The binder covers a mostly helical face of a Dabb family protein from Pseudomonadota, together with the loop that leads into one of its helices. The surface mixes small and hydrophobic side chains with charged ones around its rim. The binder is a nanobody of 112 residues, numbered sequentially along the chain rather than by an antibody scheme.

Target sequence: MVSKKALTLAFAAALFAQAAQADIQHIVVVKYQANTDAGTKADIAKRFLALKDVAKRDGQPYIVSITGGRAISKEGFDQQLEQAFIVTFKNAADRDYFVGKPYRNTMDPDHLALATIVEPLLHRDVDGKVTGLFVFDFNDGAER

Starting nanobody: EVQLVESGGGLVQAGGSLRLSCVASGITISDHVMAWYRQPPGNERDWVATITNKRTLYADSVKGRFTVSRDNAKNTLYLQMNSLEPEDTATYYCWDFDEDIWGQGTLVTVSS

The nanobody starts with framework residues Y37 and W47 against target T116, I117 and P120. Its CDR2 lies over target P109 and A113, and its CDR3 reaches from target R104 to P120. Every structure and binding outcome here is a computer prediction, not a measurement.

## Design 1: D100G

Calculations indicate that D100G disfavors complex formation with the target. In CDR3, D100 only grazes target R124, and the glycine variant has no reliably modelled placement. So faint a contact hardly explains the loss, though glycine may loosen the loop. The starting design remains the running best.

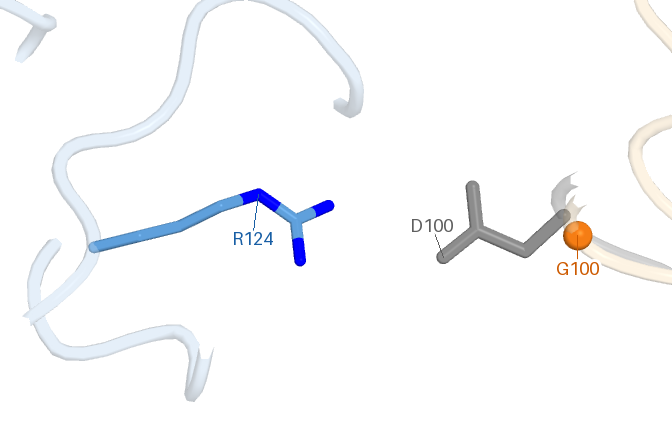
D100G near target R124, overlaid on the earlier pose, with the old side chain gray, the new one orange and target residues blue. The close-ups each come from a single predicted structure, whose polar contacts are dashed; the description keeps to bonds found in a majority of the models.

## Design 2: T52N+R55H

Computed against the running best, T52N+R55H is strongly positive for binding. In CDR2, T52 only brushes target P109, whereas N52 hydrogen-bonds to the backbone of target R104 and N105 and rests against N105 and L112. H55 keeps the contact with target P109 but gives up arginine's salt bridge to D110. The backbone of binder N53 also gains a bond to target N105.

An amide can both donate and accept hydrogen bonds, which suits an exposed loop backbone. That may outweigh the lost salt bridge, though neither mutation is tested alone. Both are carried forward.

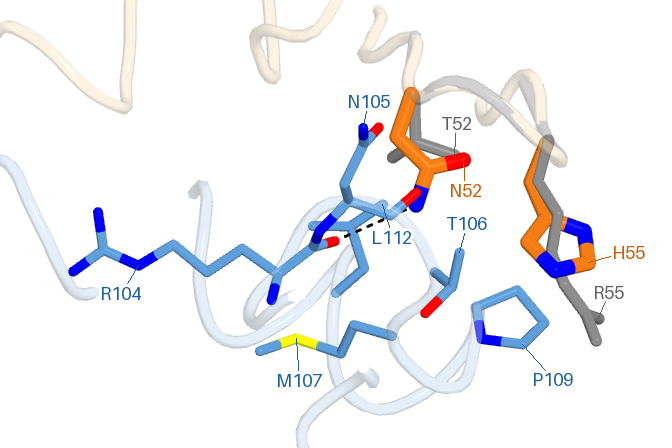
T52N+R55H beside target R104, N105, P109 and L112, with the old binder overlaid on the new pose.

## Design 3: A35H+K54Q+F97W

Predicted affinity after A35H+K54Q+F97W stands below that of the running best. H35 in CDR1 presses on target T116, which alanine scarcely reached, and Q54 in CDR2 touches target T106 as lysine did. In CDR3, W97 gains target L112 and a hydrogen bond to E119 but leaves T116.

Meanwhile, binder Y37 loses its packing against target T116, T50 its hydrogen bond to that residue, and W47 its contact with target I117. The larger rings may displace established contacts, and the mutations are dropped.

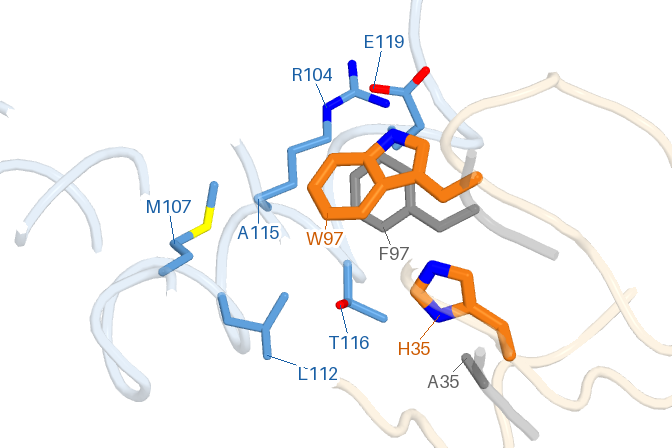
F97W and A35H among target R104, L112, A115, T116 and E119.

## Design 4: T50F+L57I

Swapped into the running best, T50F+L57I severely impairs predicted binding. Both sites are in CDR2, where T50 touches target L112 and hydrogen-bonds to T116, and L57 covers target P109, L112 and A113. The variant cannot be placed with confidence. A phenyl ring in a threonine's space, tight against the helix, is the likelier cause, since isoleucine matches leucine in size.

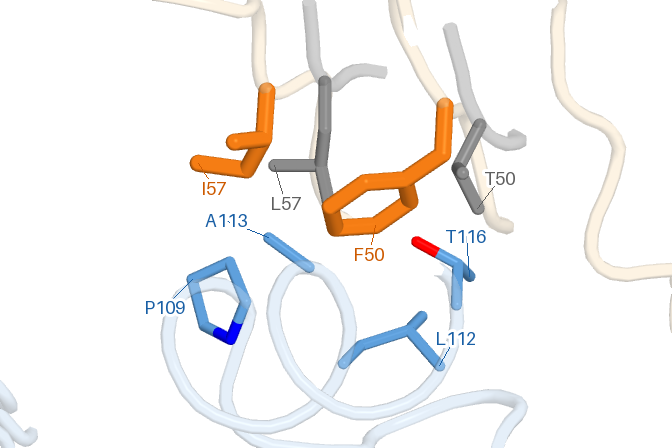
T50F+L57I facing target P109, L112, A113 and T116.

## Design 5: V33I

V33I, compared with the running best, is predicted to reduce affinity sharply. V33 in CDR1 sits against target R104 and L112, and one added methylene leaves the complex without a dependable pose. Isoleucine's stiff, branched shape may fit this spot poorly, though the contacts do not establish why.

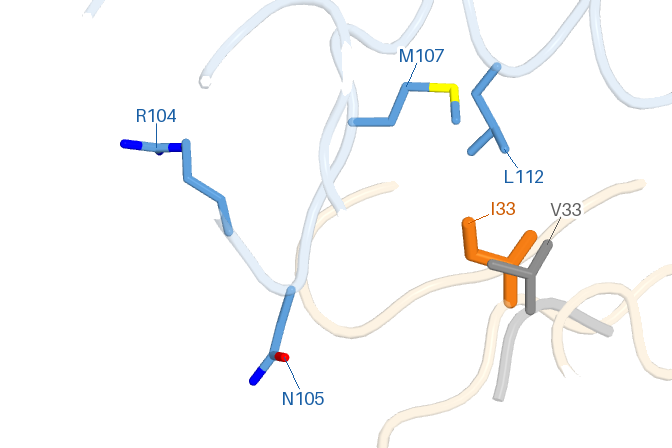
V33I near target R104, N105, M107 and L112.

## Design 6: D31H+V33L

The binder is changed by D31H+V33L, and what follows for predicted binding is severe impairment. In CDR1, D31 bonds through its backbone to target N105, while V33 meets target R104 and L112. No trustworthy complex emerges. Histidine could in principle keep a backbone bond, so suspicion falls on another enlarged, branched residue at 33.

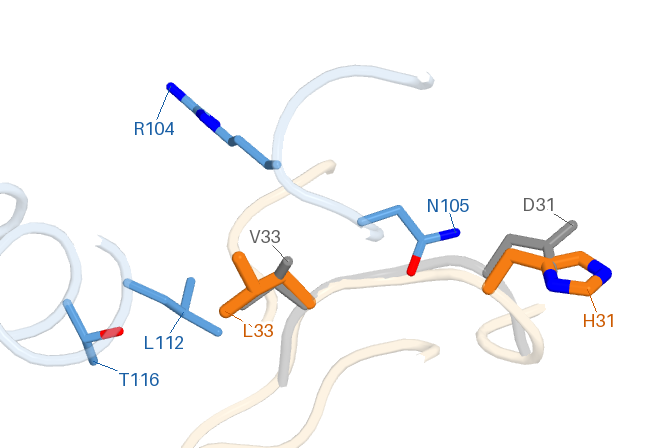
V33L and D31H near target R104, N105, L112 and T116, overlaid on the earlier pose.

## Design 7: N52G+F97L+D98Y

Calculations indicate that N52G+F97L+D98Y strongly disfavors complex formation. The mutations remove the amide that binds the target's loop backbone, the ring that spans target R104, A115, T116 and E119, and a CDR3 salt bridge to R104. The model finds no convincing arrangement. All three losses involve target R104, but their shares cannot be separated.

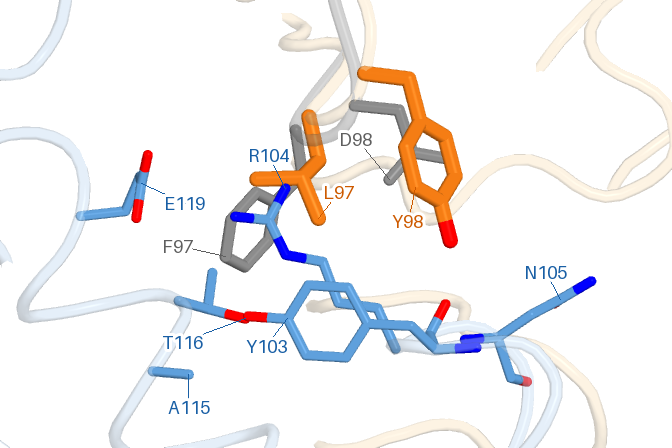
F97L and D98Y near target R104, A115, T116 and E119, overlaid on the earlier pose.

## Design 8: W95S

Computed against the running best, W95S is strongly negative for binding. W95 in CDR3 lies across target T116, E119 and P120, and with serine the pose becomes uncertain. A broad indole suits the nonpolar ring of a proline, and serine probably leaves that surface uncovered.

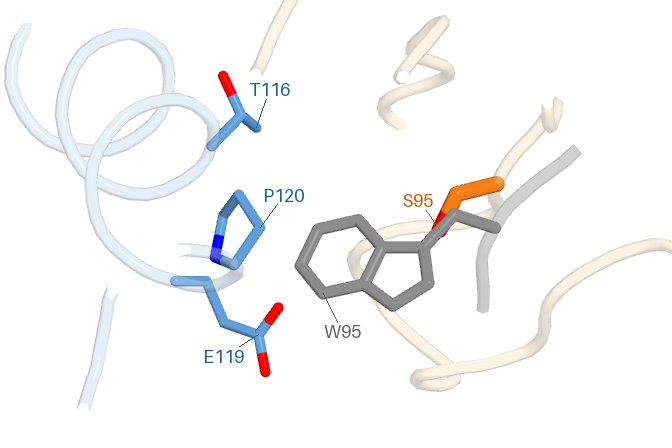
W95S opposite target T116, E119 and P120.

## Design 9: L57I

Predicted affinity after L57I stands above that of the running best. I57 touches the same target residues as leucine, P109, L112 and A113, and binder W47 now reaches A113 too. Moving the branch nearer the backbone may give a snugger fit on this hydrophobic patch. The result also points to T50F as the problem in design 4. L57I is carried forward.

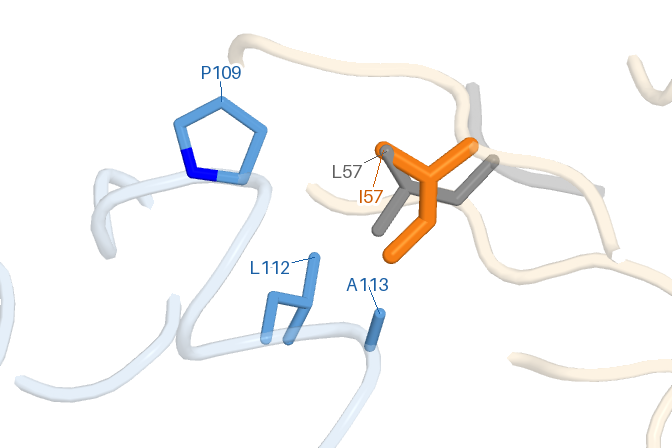
L57I against target P109, L112 and A113.

## Design 10: V33I+D98Q

Swapped into the running best, V33I+D98Q greatly weakens predicted binding. Both original residues meet target R104, V33 by packing and D98 by a salt bridge that neutral glutamine cannot form. The variant has no reliable placement. Because V33I was already damaging alone, the cost of losing the charge remains unclear.

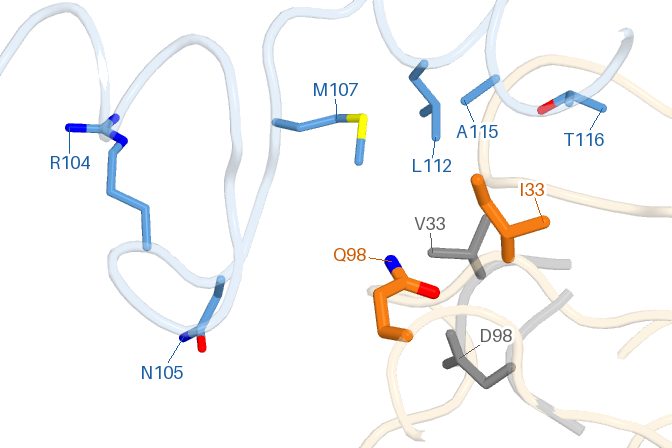
V33I+D98Q near target R104, N105, L112 and T116.

## Design 11: H55Y+F97Y

H55Y+F97Y, compared with the running best, is predicted to lower affinity greatly. H55 rests on target P109, and F97 lies among target R104, A115, T116 and E119. Both sites stay aromatic, yet the modelled complex becomes doubtful. Tyrosine's extra length and hydroxyl may be hard to accommodate at either one.

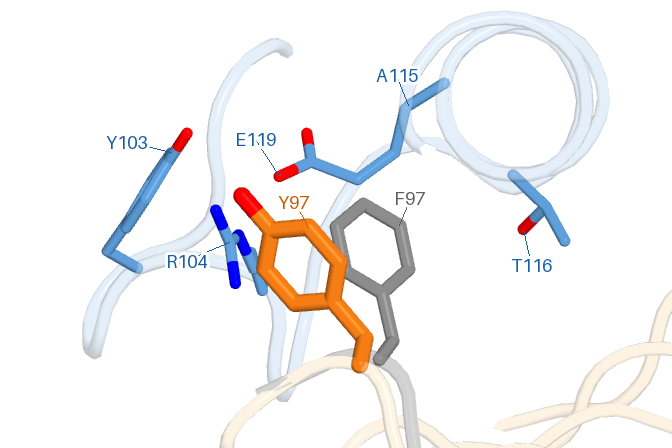
F97Y near target R104, A115, T116 and E119, overlaid on the earlier pose.

## Design 12: F97Q

The binder is changed by F97Q, and the predicted consequence is a large loss of binding. Glutamine could in principle hydrogen-bond to target R104 or E119, but no credible pose results. It probably cannot replace the ring's nonpolar cover of target A115 and T116, and nothing else is changed to compensate.

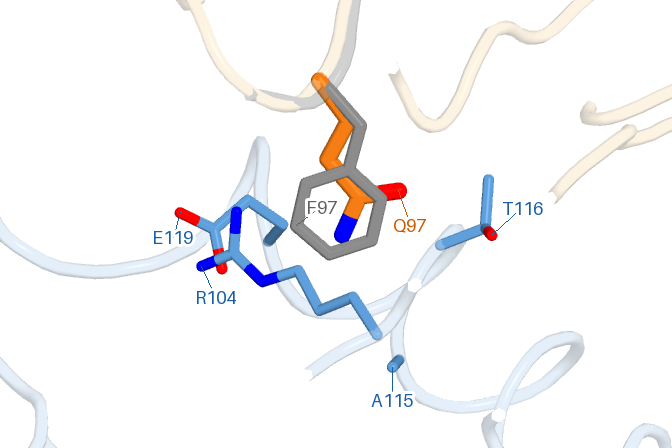
F97Q near target R104, A115, T116 and E119, overlaid on the earlier pose.

## Design 13: V33E+F97M+D100E

Calculations indicate that V33E+F97M+D100E strongly disfavors complex formation. V33 touches target R104, F97 covers the adjoining helix, and D100 by now forms a salt bridge with target R124. The variant finds no secure position. E100 keeps its charge, so a carboxylate at the hydrophobic position 33 and the loss of the ring are the more plausible causes.

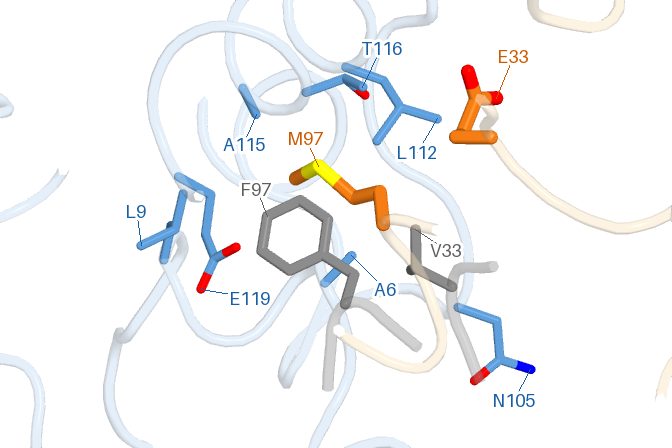
F97M and V33E with target residues including N105, L112, A115, T116 and E119.

## Design 14: T50A

Computed against the running best, T50A is positive for binding. Alanine gives up the hydrogen bond to target T116 but sits against both L112 and T116. Binder W47 now supplies a hydrogen bond to T116, V33 regains target L112, and N52 adds a bond to the backbone of target M107, although Y37 loses its packing on T116.

A smaller residue apparently lets its neighbors settle onto the target, consistent with the poor showing of phenylalanine here. T50A is carried forward.

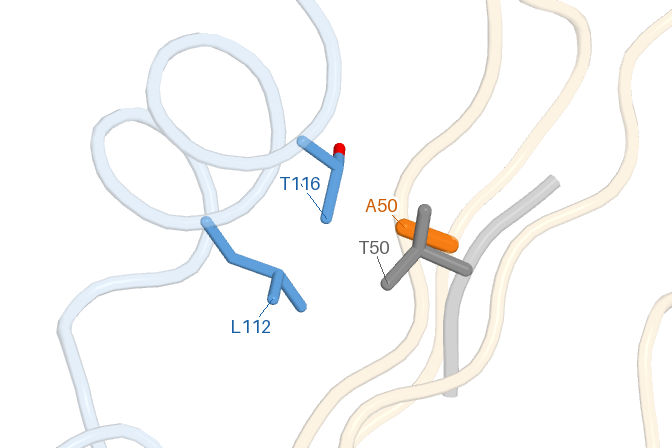
T50A against target L112 and T116.

## Design 15: N53S

Predicted affinity after N53S stands far below that of the running best. N53 in CDR2 leans on target N105 and shares a backbone-to-backbone hydrogen bond with it. S53 makes no lasting contact, and the nanobody adopts a different pose. Serine has the same backbone, so the asparagine side chain probably helps hold the two loops together.

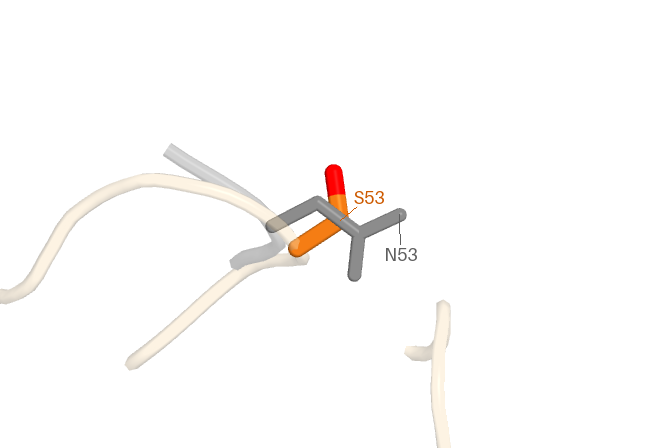
N53S with the old binder overlaid on the new pose, where no target residue is near enough to be drawn.

## Design 16: F97S

Swapped into the running best, F97S drastically impairs predicted binding. The ring lies against target R104, A115 and E119, and without it the model cannot settle on a complex. Serine alone presumably leaves a gap over the helix.

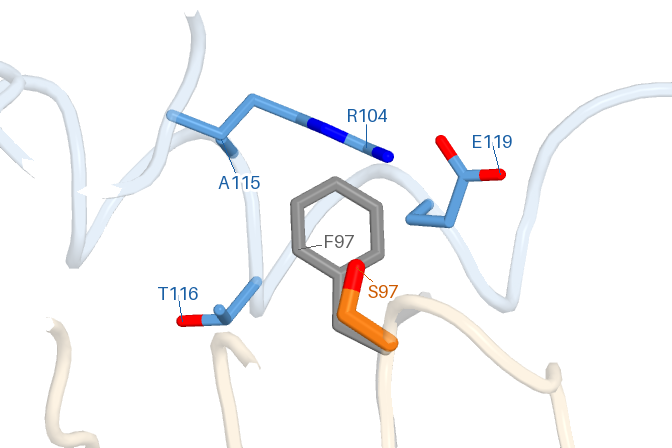
F97S near target R104, A115, T116 and E119, overlaid on the earlier pose.

## Design 17: V33M+F97S+D100N

V33M+F97S+D100N, compared with the running best, is predicted to enhance affinity. Where V33 touched target R104 and L112, M33 extends across M107, L112, A115 and T116. S97 hydrogen-bonds to target R104, and N100 keeps contact with target R124 without the salt bridge. Binder E44 comes near target D37, a potentially repulsive pairing.

F97S alone was very damaging, so its companions change its effect. Flexible, unbranched methionine plausibly fills space the ring vacates, including the surface of target A115, leaving serine free to play a polar role. The contribution of D100N is not isolated. All three mutations are carried forward.

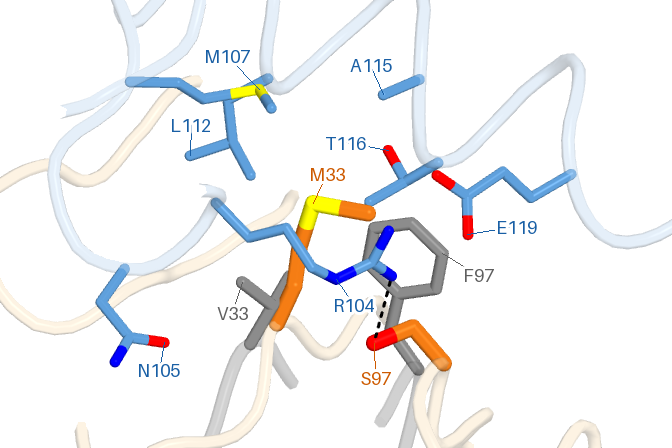
V33M and F97S among target R104, M107, L112, A115 and T116.

## Design 18: H55M

The binder is changed by H55M, and what follows in the prediction is a steep decline in binding. H55 lies against target P109, and the methionine variant has no dependable pose. A compact, flat ring may suit the proline, but this contact explains little, since arginine also reached it.

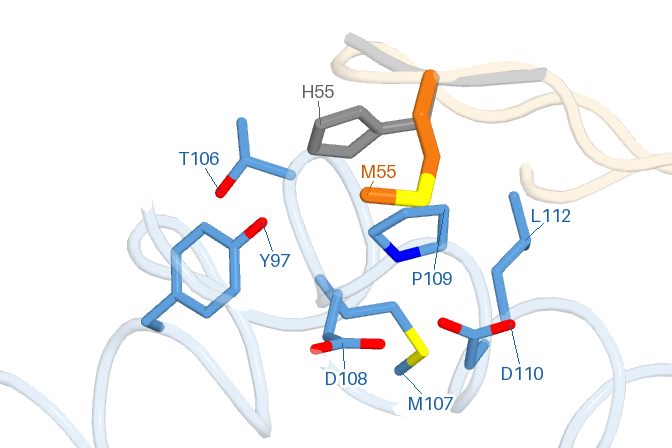
H55M near target T106, P109, D110 and L112, overlaid on the earlier pose.

## The final design and the target's preferences

The overall best is design 17, which carries V33M+T50A+T52N+R55H+L57I+F97S+D100N. Its modelled interface is confident, and its predicted binding is far better than that of the start.

Final nanobody: EVQLVESGGGLVQAGGSLRLSCVASGITISDHMMAWYRQPPGNERDWVAAINNKHTIYADSVKGRFTVSRDNAKNTLYLQMNSLEPEDTATYYCWDSDENIWGQGTLVTVSS

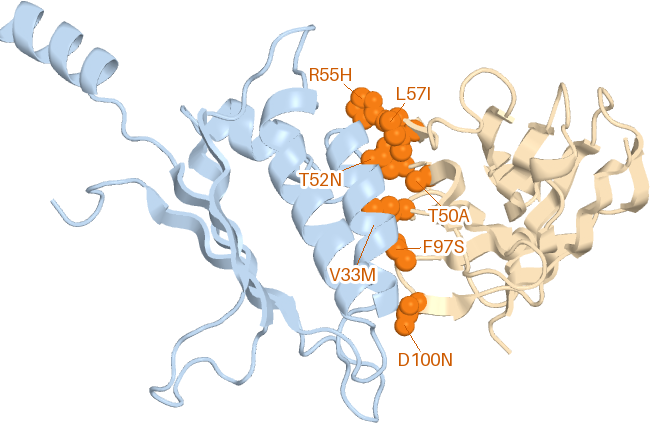
The final complex, with the target pale blue, the binder pale orange and side chains that differ from the start as orange spheres.

On the target's helix, the predictions favor close nonpolar packing: a small alanine at binder position 50, isoleucine at 57 over target P109, L112 and A113, and tryptophan at 95 over target P120. Framework Y37 and W47 add hydrogen bonds to target T116. Along the target's loop from R104 to M107, the favored partners are polar, with asparagines at binder 52 and 53 and D98 paired with target R104. Histidine is the best residue seen at binder 55.

Binder positions 33 and 97 are best chosen together, because the surface around target A115 appears to need hydrophobic cover from one of them. Valine with phenylalanine serves, and methionine with serine, alongside N100, is predicted to do better. The predictions argue against removing that ring without replacing its cover, against isoleucine, leucine or glutamate at binder 33 in the settings tried, and against bulk at 50, serine at 53 or 95, methionine at 55 and glycine at 100.